Reworking a Three-Helix Minibinder Against Bacterial NADH Dehydrogenase

The target is a bacterial NADH dehydrogenase, possibly one domain of it, an enzyme that feeds electrons from NADH into respiration. The starting design is an 82-residue helical minibinder. Structures and outcomes alike are computed, not measured, and the binding predictions may be mistaken.

Target sequence: MENLFPSLNEILYSYPMKDSSLIPLLQKTQEKYGYISLQTVEQIAEYLKITENQVFGVASFYSQFKFVEPGKCTVKVCMGTACHVRGSQNILNEFKRWLKINPQETTEDKMFTLETVNCVGACALGPIVIFDEDYQGKMKIKNVEELIQKYRCECEESNEDHS

Starting design: PSMREELIEGLSSLIQELERIKPYMSEEYAQRIQNLIDKLNSMLNEVKKGELSQNRLKFLEMGLTVTRREAKRIIKEHEESQ

Predicted starting complex, target first:
């Protein structure tokens, strides 16, 4: 797996060196890396020949920008209508309790980011929770702790193979 | 808990440092420092006003880092221009 930001130059060079590129660059970088890092701000500022404070000032106007690094595993709780009637709110509440965070937040140990999502197209198997790309159907409250522990172990093992 | 408190202390400390040195700088550099003080005060006021999201706290933390770097550059440029 590549290091975070190895292709930032590719993103930069796809846009002209003009102030009008700033917002598209921030958007594209967030799409690629999941958040806006300090390195992103530094490199965009250098590429566009503006100050880092100018980049930050613009970024502050758009509430969609994320500045918290996503956790090593992203937990998505489906809150679509079918999952909701099957009790997805209770599942979400249990994740909030164990992880000690709200949706759109990352745990202090940087292992998990919690999110909610709308219908994922598999509602007959609800409540659905997704750990990165792994779907867990027919979720029950009793399974929440077990799955957190399972994916915490898997994420830690994955890190041993990287820088 | 500690991120918010650390941020308040960091913002306040940098503001105080910059206010202390500004009177000894030439008009051009003093104005650039004043612009940073104004930004830092705006951040400090936001942090003190109420509970902020994790994302907003991180944004302000990064803003403090970037502003401290810029302040150091301005101070160094002024010293080299003397």
């Amino acid at each position: 797996m590549e290091n975070l930001f190895p292709s930032l130059n590719e993103i930069l060079y796809s846009y002209p060196m003009k102030d009008s590129s700033l917002i598209p660059l921030l958007q594209k970088t967030q799409e690629k890396y999941g958040y806006i890092s300090l390195q992103t701000v530094e490199q965009i500022a250098e590429y566009l020949k503006i100050t880092e404070n100018q980049v930050f000032g613009v970024a502050s106007f758009y509430s969609q920008f994320k500045f918290v690094e996503p956790g090593k595993c992203t937990v998505k709780v489906c809150m679509g209508t079918a999952c909701h009637v099957r009790g997805s709110q209770n599942i979400l509440n249990e994740f909030k309790r164990w992880l000690k965070i709200n949706p759109q937040e990352t745990t202090e140990d940087k292992m998990f980011t919690l999110e909610t999502v709308n219908c994922v197209g598999a509602c007959a198997l609800g409540p659905i929770v997704i750990f990165d790309e792994d779907y867990q159907g027919k979720m029950k409250i009793k399974n929440v702790e077990e799955l957190i522990q399972k994916y915490r172990c898997e994420c830690e093992e994955s890190n041993e193979d990287h820088s | 808990p500690s991120m918010r408190e650390e941020l308040i202390e960091g913002l306040s400390s940098l503001i105080q440092e910059l206010e202390r040195i500004k009177p000894y700088m030439s008009e051009e550099y003093a104005q650039r420092i004043q612009n940073l003080i104004d930004k830092l005060n705006s951040m400090l006021n936001e942090v003190k006003k109420g509970e902020l999201s994790q994302n907003r706290l991180k944004f302000l933390e990064m803003g403090l880092t970037v502003t401290r770097r810029e302040a150091k550059r301005i101070i160094k440029e002024h010293e080299e221009s003397q």

The starting design meets the target mainly through its third helix. At one end, binder Gln54 lies against target Val68 and Glu105 and hydrogen-bonds to the backbone of Thr106, while Asn55 hydrogen-bonds to the backbone of Phe65 and Phe67. Lys58 rests on Phe67 and Val68. In the middle, Phe59 contacts Phe56, Ser60 and Phe67, and Met62 reaches Ser37, Leu38, Phe56 and Phe67. Further along, Val66 touches Glu52, Asn53 and Phe56, Thr67 and Glu70 each hydrogen-bond to Asn53, and Arg69 forms a salt bridge with Glu42. Each round below is compared with the baseline, the best design so far.

1. This round puts isoleucine in place of Leu36, phenylalanine in place of Arg56, methionine in place of Phe59 and glutamine in place of Met62. The variant scores far below the baseline, which stands. Leu36 and Arg56 make only light contact with Asn53 and Ser60, but Phe59 and Met62 sit at the center of the interface, and the model no longer places the binder reliably. Polar glutamine is probably a poor match for Leu38 and Phe56, though the four substitutions cannot be separated.

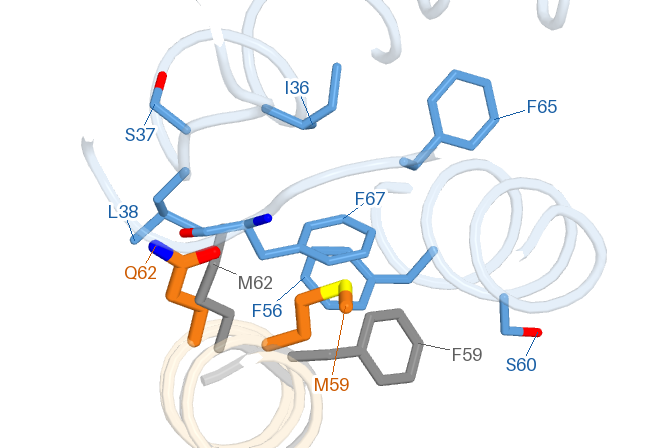
Methionine in place of Phe59 and glutamine in place of Met62, laid onto the earlier pose near target Leu38, Phe56 and Phe67, with old side chains gray, new ones orange and target residues blue. In every panel, a dashed line is a polar contact in that particular model; some don't hold up in repeat predictions, and the text doesn't count them.

2. Here histidine replaces Lys39, leucine replaces Arg56, aspartate replaces Lys58 and arginine replaces Glu70. Predicted affinity falls sharply, and the baseline is kept. Lys39 only grazes Asn53, whereas Lys58 covers Phe67 and Val68 and Glu70 hydrogen-bonds to Asn53; none of these contacts can be relied on in the variant. The charge reversals at 58 and 70 are plausible causes, but the round does not say which matters.

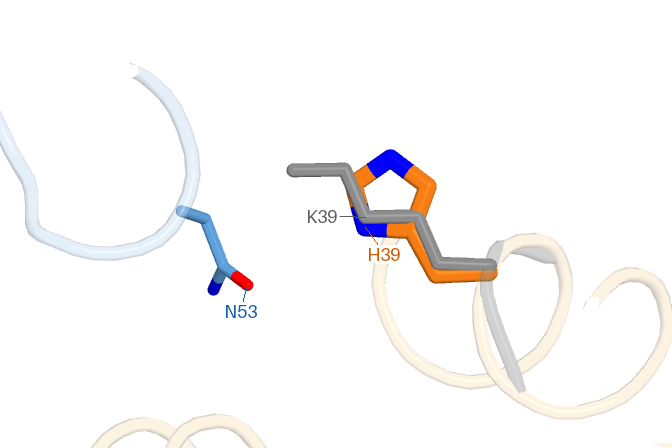
Histidine in place of Lys39, laid onto the earlier pose beside target Asn53.

3. A single substitution, isoleucine in place of Met62, leaves the score about level with the baseline, so it is not adopted. Met62 touches Ser37, Leu38, Phe56 and Phe67; Ile62 keeps the two phenylalanines and gives up the other two. Both side chains are hydrophobic, which may be why the exchange is tolerated.

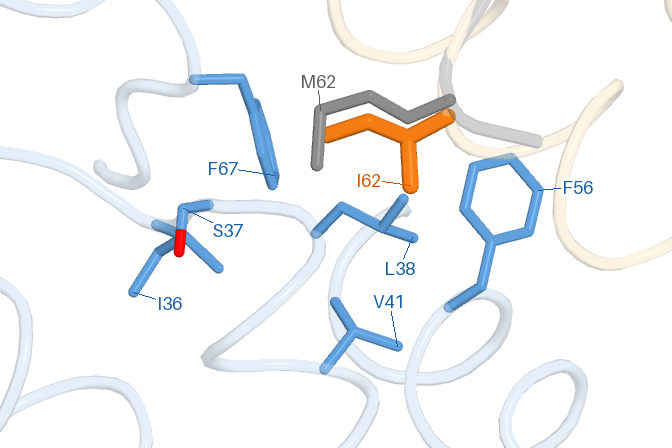
Isoleucine in place of Met62, near target Leu38, Val41, Phe56 and Phe67.

4. Four substitutions come together: glutamate in place of Gln54, tyrosine in place of Phe59, arginine in place of Met62 and lysine in place of Glu70. Together they are predicted to impair binding badly, and the baseline does not change. All four replace residues with direct target contacts, and no dependable placement remains. A charged arginine where Met62 meets Leu38 and two phenylalanines is a likely problem, but the blame may be shared.

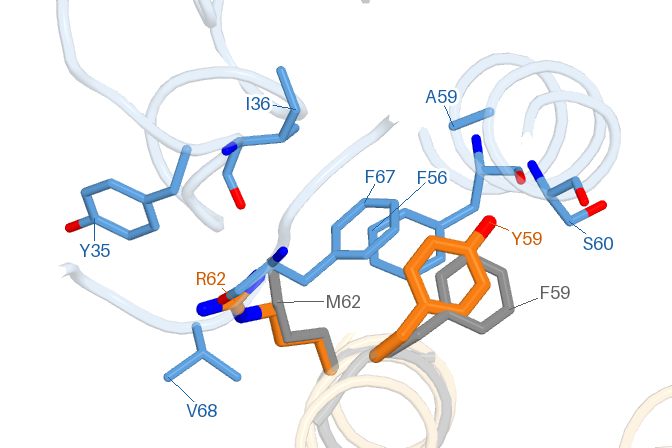
Arginine in place of Met62 and tyrosine in place of Phe59, laid onto the earlier pose near target Phe56, Ser60 and Phe67.

5. Serine in place of Met62 is tested alone. The variant scores far below the baseline and is dropped. Methionine's contacts with Ser37, Leu38, Phe56 and Phe67 give way to an uncertain pose. Because nothing else changes, the loss belongs to this position: serine is small and polar, and probably offers too little hydrophobic surface.

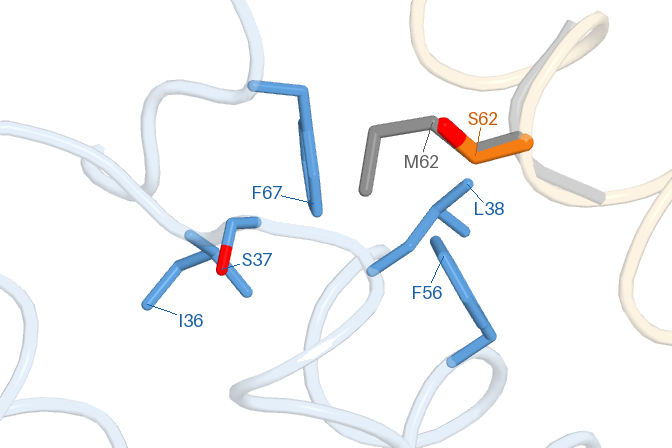
Serine in place of Met62, near target Ser37, Leu38, Phe56 and Phe67.

6. This variant carries glutamate in place of Gln54, leucine in place of Asn55, tyrosine in place of Phe59 and alanine in place of Gly63. Its predicted affinity is far lower, and the baseline holds. Gly63 only brushes Phe56, but Asn55 hydrogen-bonds to the backbone of Phe65 and Phe67 and also touches Lys66. Leucine's side chain cannot form such hydrogen bonds, a probable part of the failure, though the other changes remain suspects.

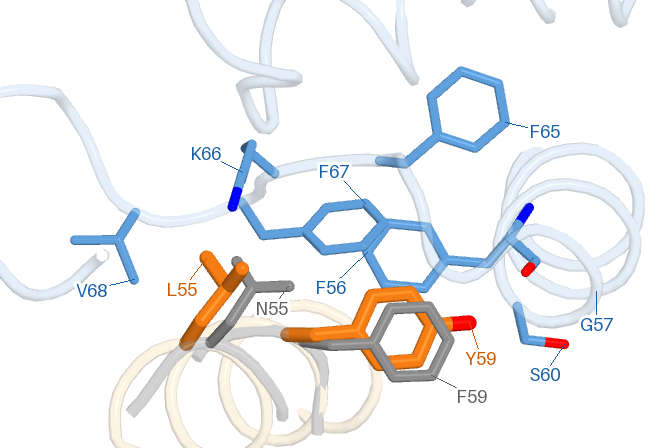
Tyrosine in place of Phe59 and leucine in place of Asn55, laid onto the earlier pose near target Phe56, Phe65, Lys66 and Phe67.

7. Leucine takes the place of Gln54, alanine of Gly63, tyrosine of Val66 and lysine of Arg69. The result is again far below the baseline, which is retained. Gln54 contacts Val68, Glu105 and the backbone of Thr106; Val66 lies against Glu52, Asn53 and Phe56; Arg69 pairs with Glu42. The variant has no trustworthy pose. Leucine at 54 cannot replace glutamine's hydrogen bond, which may contribute, but no single change can be blamed.

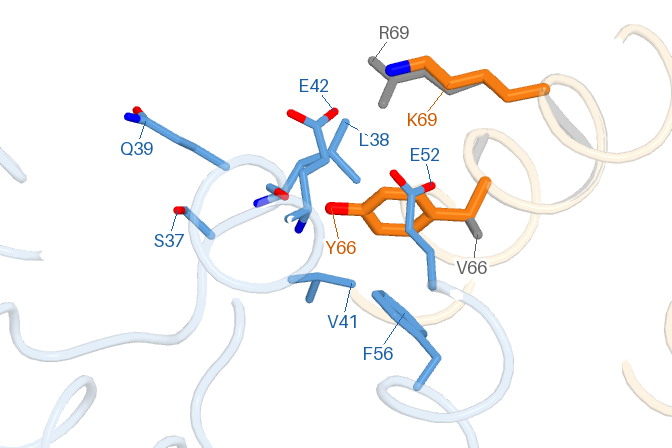
Tyrosine in place of Val66 and lysine in place of Arg69, laid onto the earlier pose near target Leu38, Glu42, Glu52 and Phe56.

8. The substitutions are phenylalanine in place of Leu36, serine in place of Asn55, valine in place of Thr67 and glutamate in place of Arg69. Binding is predicted to suffer severely, and nothing is carried forward. The baseline's hydrogen bonds from Asn55 and Thr67, and its salt bridge from Arg69 to Glu42, all lose their confident setting. Glutamate at 69 would set negative charge against negative charge, one likely cause among several.

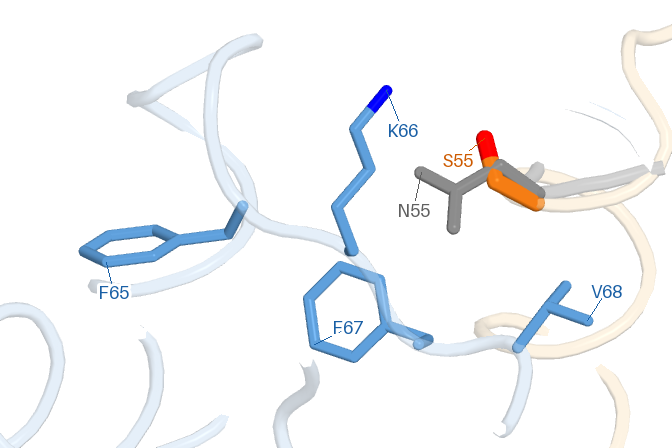
Serine in place of Asn55, laid onto the earlier pose near target Phe65, Lys66 and Phe67.

9. Leucine in place of Phe59 is the only change. The variant scores clearly above the baseline and becomes the new one, so Leu59 is carried forward. It still meets Phe56, Ser60 and Phe67. Around it, Met43 now touches Phe56, Arg56 hydrogen-bonds to the backbone of Ser60, and Met62 reaches Val41. Leucine is smaller than phenylalanine and may let these neighbors settle better against the target.

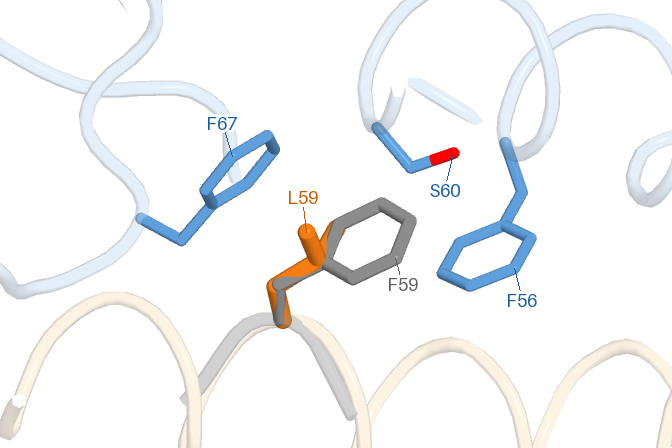
Leucine in place of Phe59, near target Phe56, Ser60 and Phe67.

10. With Leu59 in place, this round adds glycine in place of Pro1, lysine in place of Glu27, leucine in place of Lys39 and leucine in place of Met62. Predicted affinity is essentially unchanged, and the baseline stays. Positions 1 and 27 have no steady target contact, and Leu39 touches Asn53 and Phe56 only lightly. Leu62 loses Ser37 but keeps Leu38, Val41, Phe56 and Phe67, consistent with a site that accepts hydrophobic side chains.

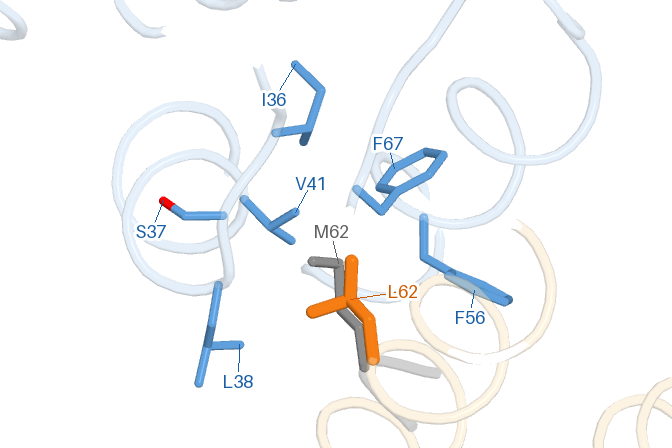
Leucine in place of Met62, near target Leu38, Val41, Phe56 and Phe67.

11. Tryptophan replaces Leu59, glutamate replaces Met62, serine replaces Gly63 and isoleucine replaces Thr67. The variant scores far below the baseline and is rejected. The central contacts of Leu59 and Met62, and Thr67's hydrogen bond to Asn53, are no longer reliably modeled. A negative charge at 62, facing Leu38, Val41 and two phenylalanines, is a reasonable suspect, but tryptophan's bulk and the other changes are not ruled out.

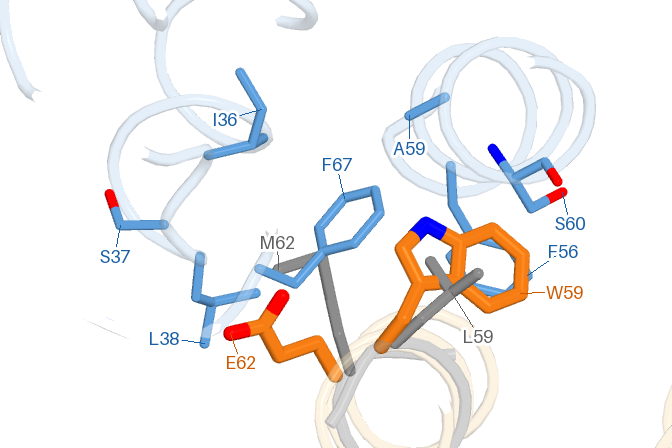
Glutamate in place of Met62 and tryptophan in place of Leu59, laid onto the earlier pose near target Leu38, Phe56, Ser60 and Phe67.

12. Asparagine in place of Thr67, made alone, scores about the same as the baseline and is not adopted. The hydrogen bond to target Asn53 survives the exchange, while Met43 loses its contact with Phe56. Both side chains are polar and able to hydrogen-bond, which probably explains the small effect.

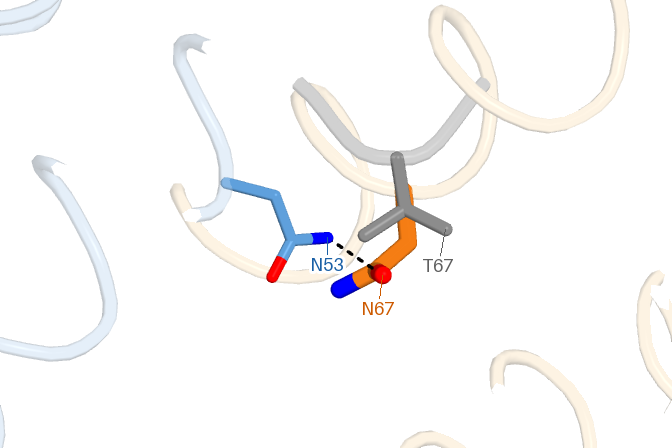
Asparagine in place of Thr67, beside target Asn53.

13. Alanine in place of Val66, again a lone substitution, is predicted to weaken binding, and the baseline keeps its valine. In the current baseline Val66 touches Glu52 and Asn53; Ala66 touches Glu52 and Phe56. Elsewhere, Met43 leaves Phe56 and Met62 leaves Val41. Alanine's smaller hydrophobic surface is the likely reason.

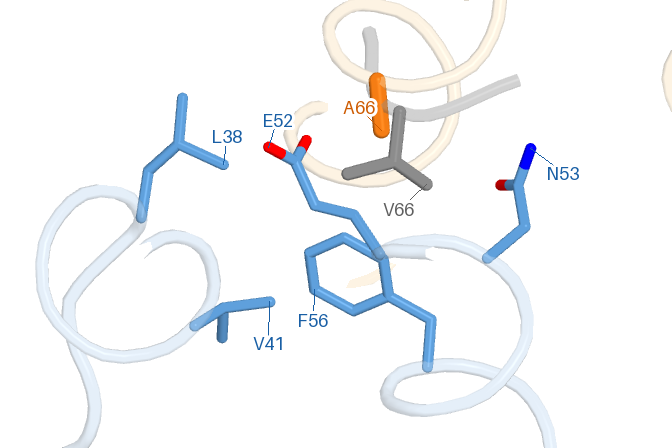
Alanine in place of Val66, near target Val41, Glu52, Asn53 and Phe56.

14. Isoleucine in place of Glu9, alanine in place of Lys58, phenylalanine in place of Leu60 and isoleucine in place of Met62 are combined. Predicted affinity rises clearly, and all four enter the new baseline alongside Leu59. The contacts do not explain this gain: Ala58 keeps Phe67 but loses Val68, Ile62 keeps only Leu38, and Arg56 loses its hydrogen bond to Ser60. Positions 9 and 60 have no steady target contact before or after. The credit belongs to the group.

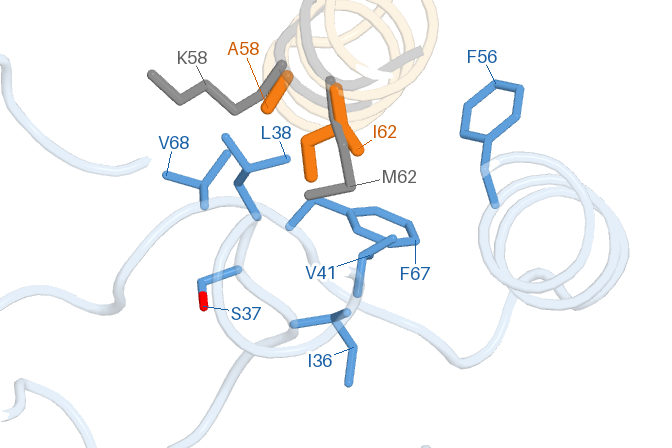
Isoleucine in place of Met62 and alanine in place of Lys58, near target Leu38, Val41, Phe56, Phe67 and Val68.

15. Asparagine in place of Thr67 is tried in this new setting. It scores level with the baseline once more, so Thr67 remains. The hydrogen bond to Asn53 is preserved; Lys39 gains one to the same residue and Ile62 gains Ser37, while Val66 loses Phe56. The retained polar contact again offers a plausible reason for so little change.

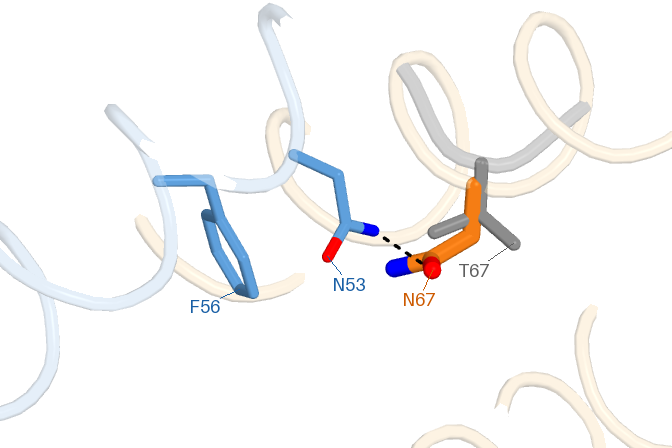
Asparagine in place of Thr67, near target Asn53 and Phe56.

The best design overall is therefore the baseline from round 14, carrying Ile9, Ala58, Leu59, Phe60 and Ile62. It is predicted to bind far better than the starting design, in a confidently modeled pose.

Final design: PSMREELIIGLSSLIQELERIKPYMSEEYAQRIQNLIDKLNSMLNEVKKGELSQNRLALFEIGLTVTRREAKRIIKEHEESQ

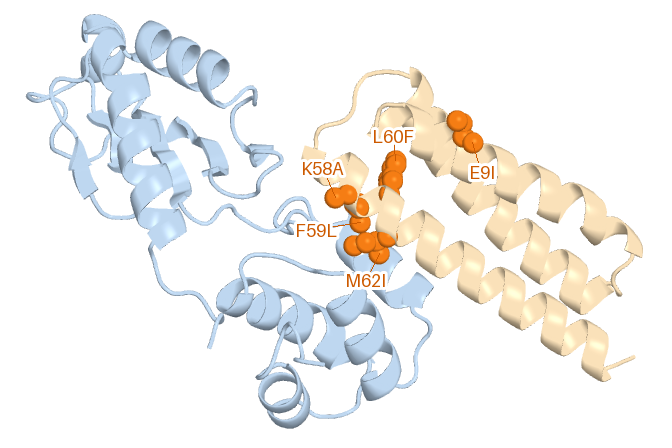
The whole final complex, with the target pale blue, the binder pale orange and the side chains that differ from the start shown as orange spheres.

What this target wants, as far as the predictions go, is a third helix with a hydrophobic middle and polar contacts on either side. At 59, leucine is favored over phenylalanine in a direct comparison; methionine, tyrosine and tryptophan appear only in failed combinations. At 62, the target's Leu38 and nearby phenylalanines favor a hydrophobic residue: isoleucine and leucine are tolerated, serine alone is strongly disfavored, and glutamine, arginine and glutamate all occur in failed groups. At 66, valine is preferred to alanine, while tyrosine is untested by itself.

The polar positions call for more caution. Keeping Gln54 and Asn55 preserves hydrogen bonds to the target's backbone, and every variant that changes either one fails, though always with other changes present. Position 67 accepts threonine or asparagine, both of which hydrogen-bond to Asn53; valine and isoleucine appear only in failed groups. Arg69 suits the acidic Glu42 and Glu52, and Glu70 hydrogen-bonds to Asn53, so keeping both is the safer choice, although no round isolates them. Alanine at 58 belongs to a successful combination and aspartate to a failed one, so neither has a proven effect of its own. Above all, the predictions favor avoiding polar or charged side chains at 62 and changing the surrounding contacts one at a time.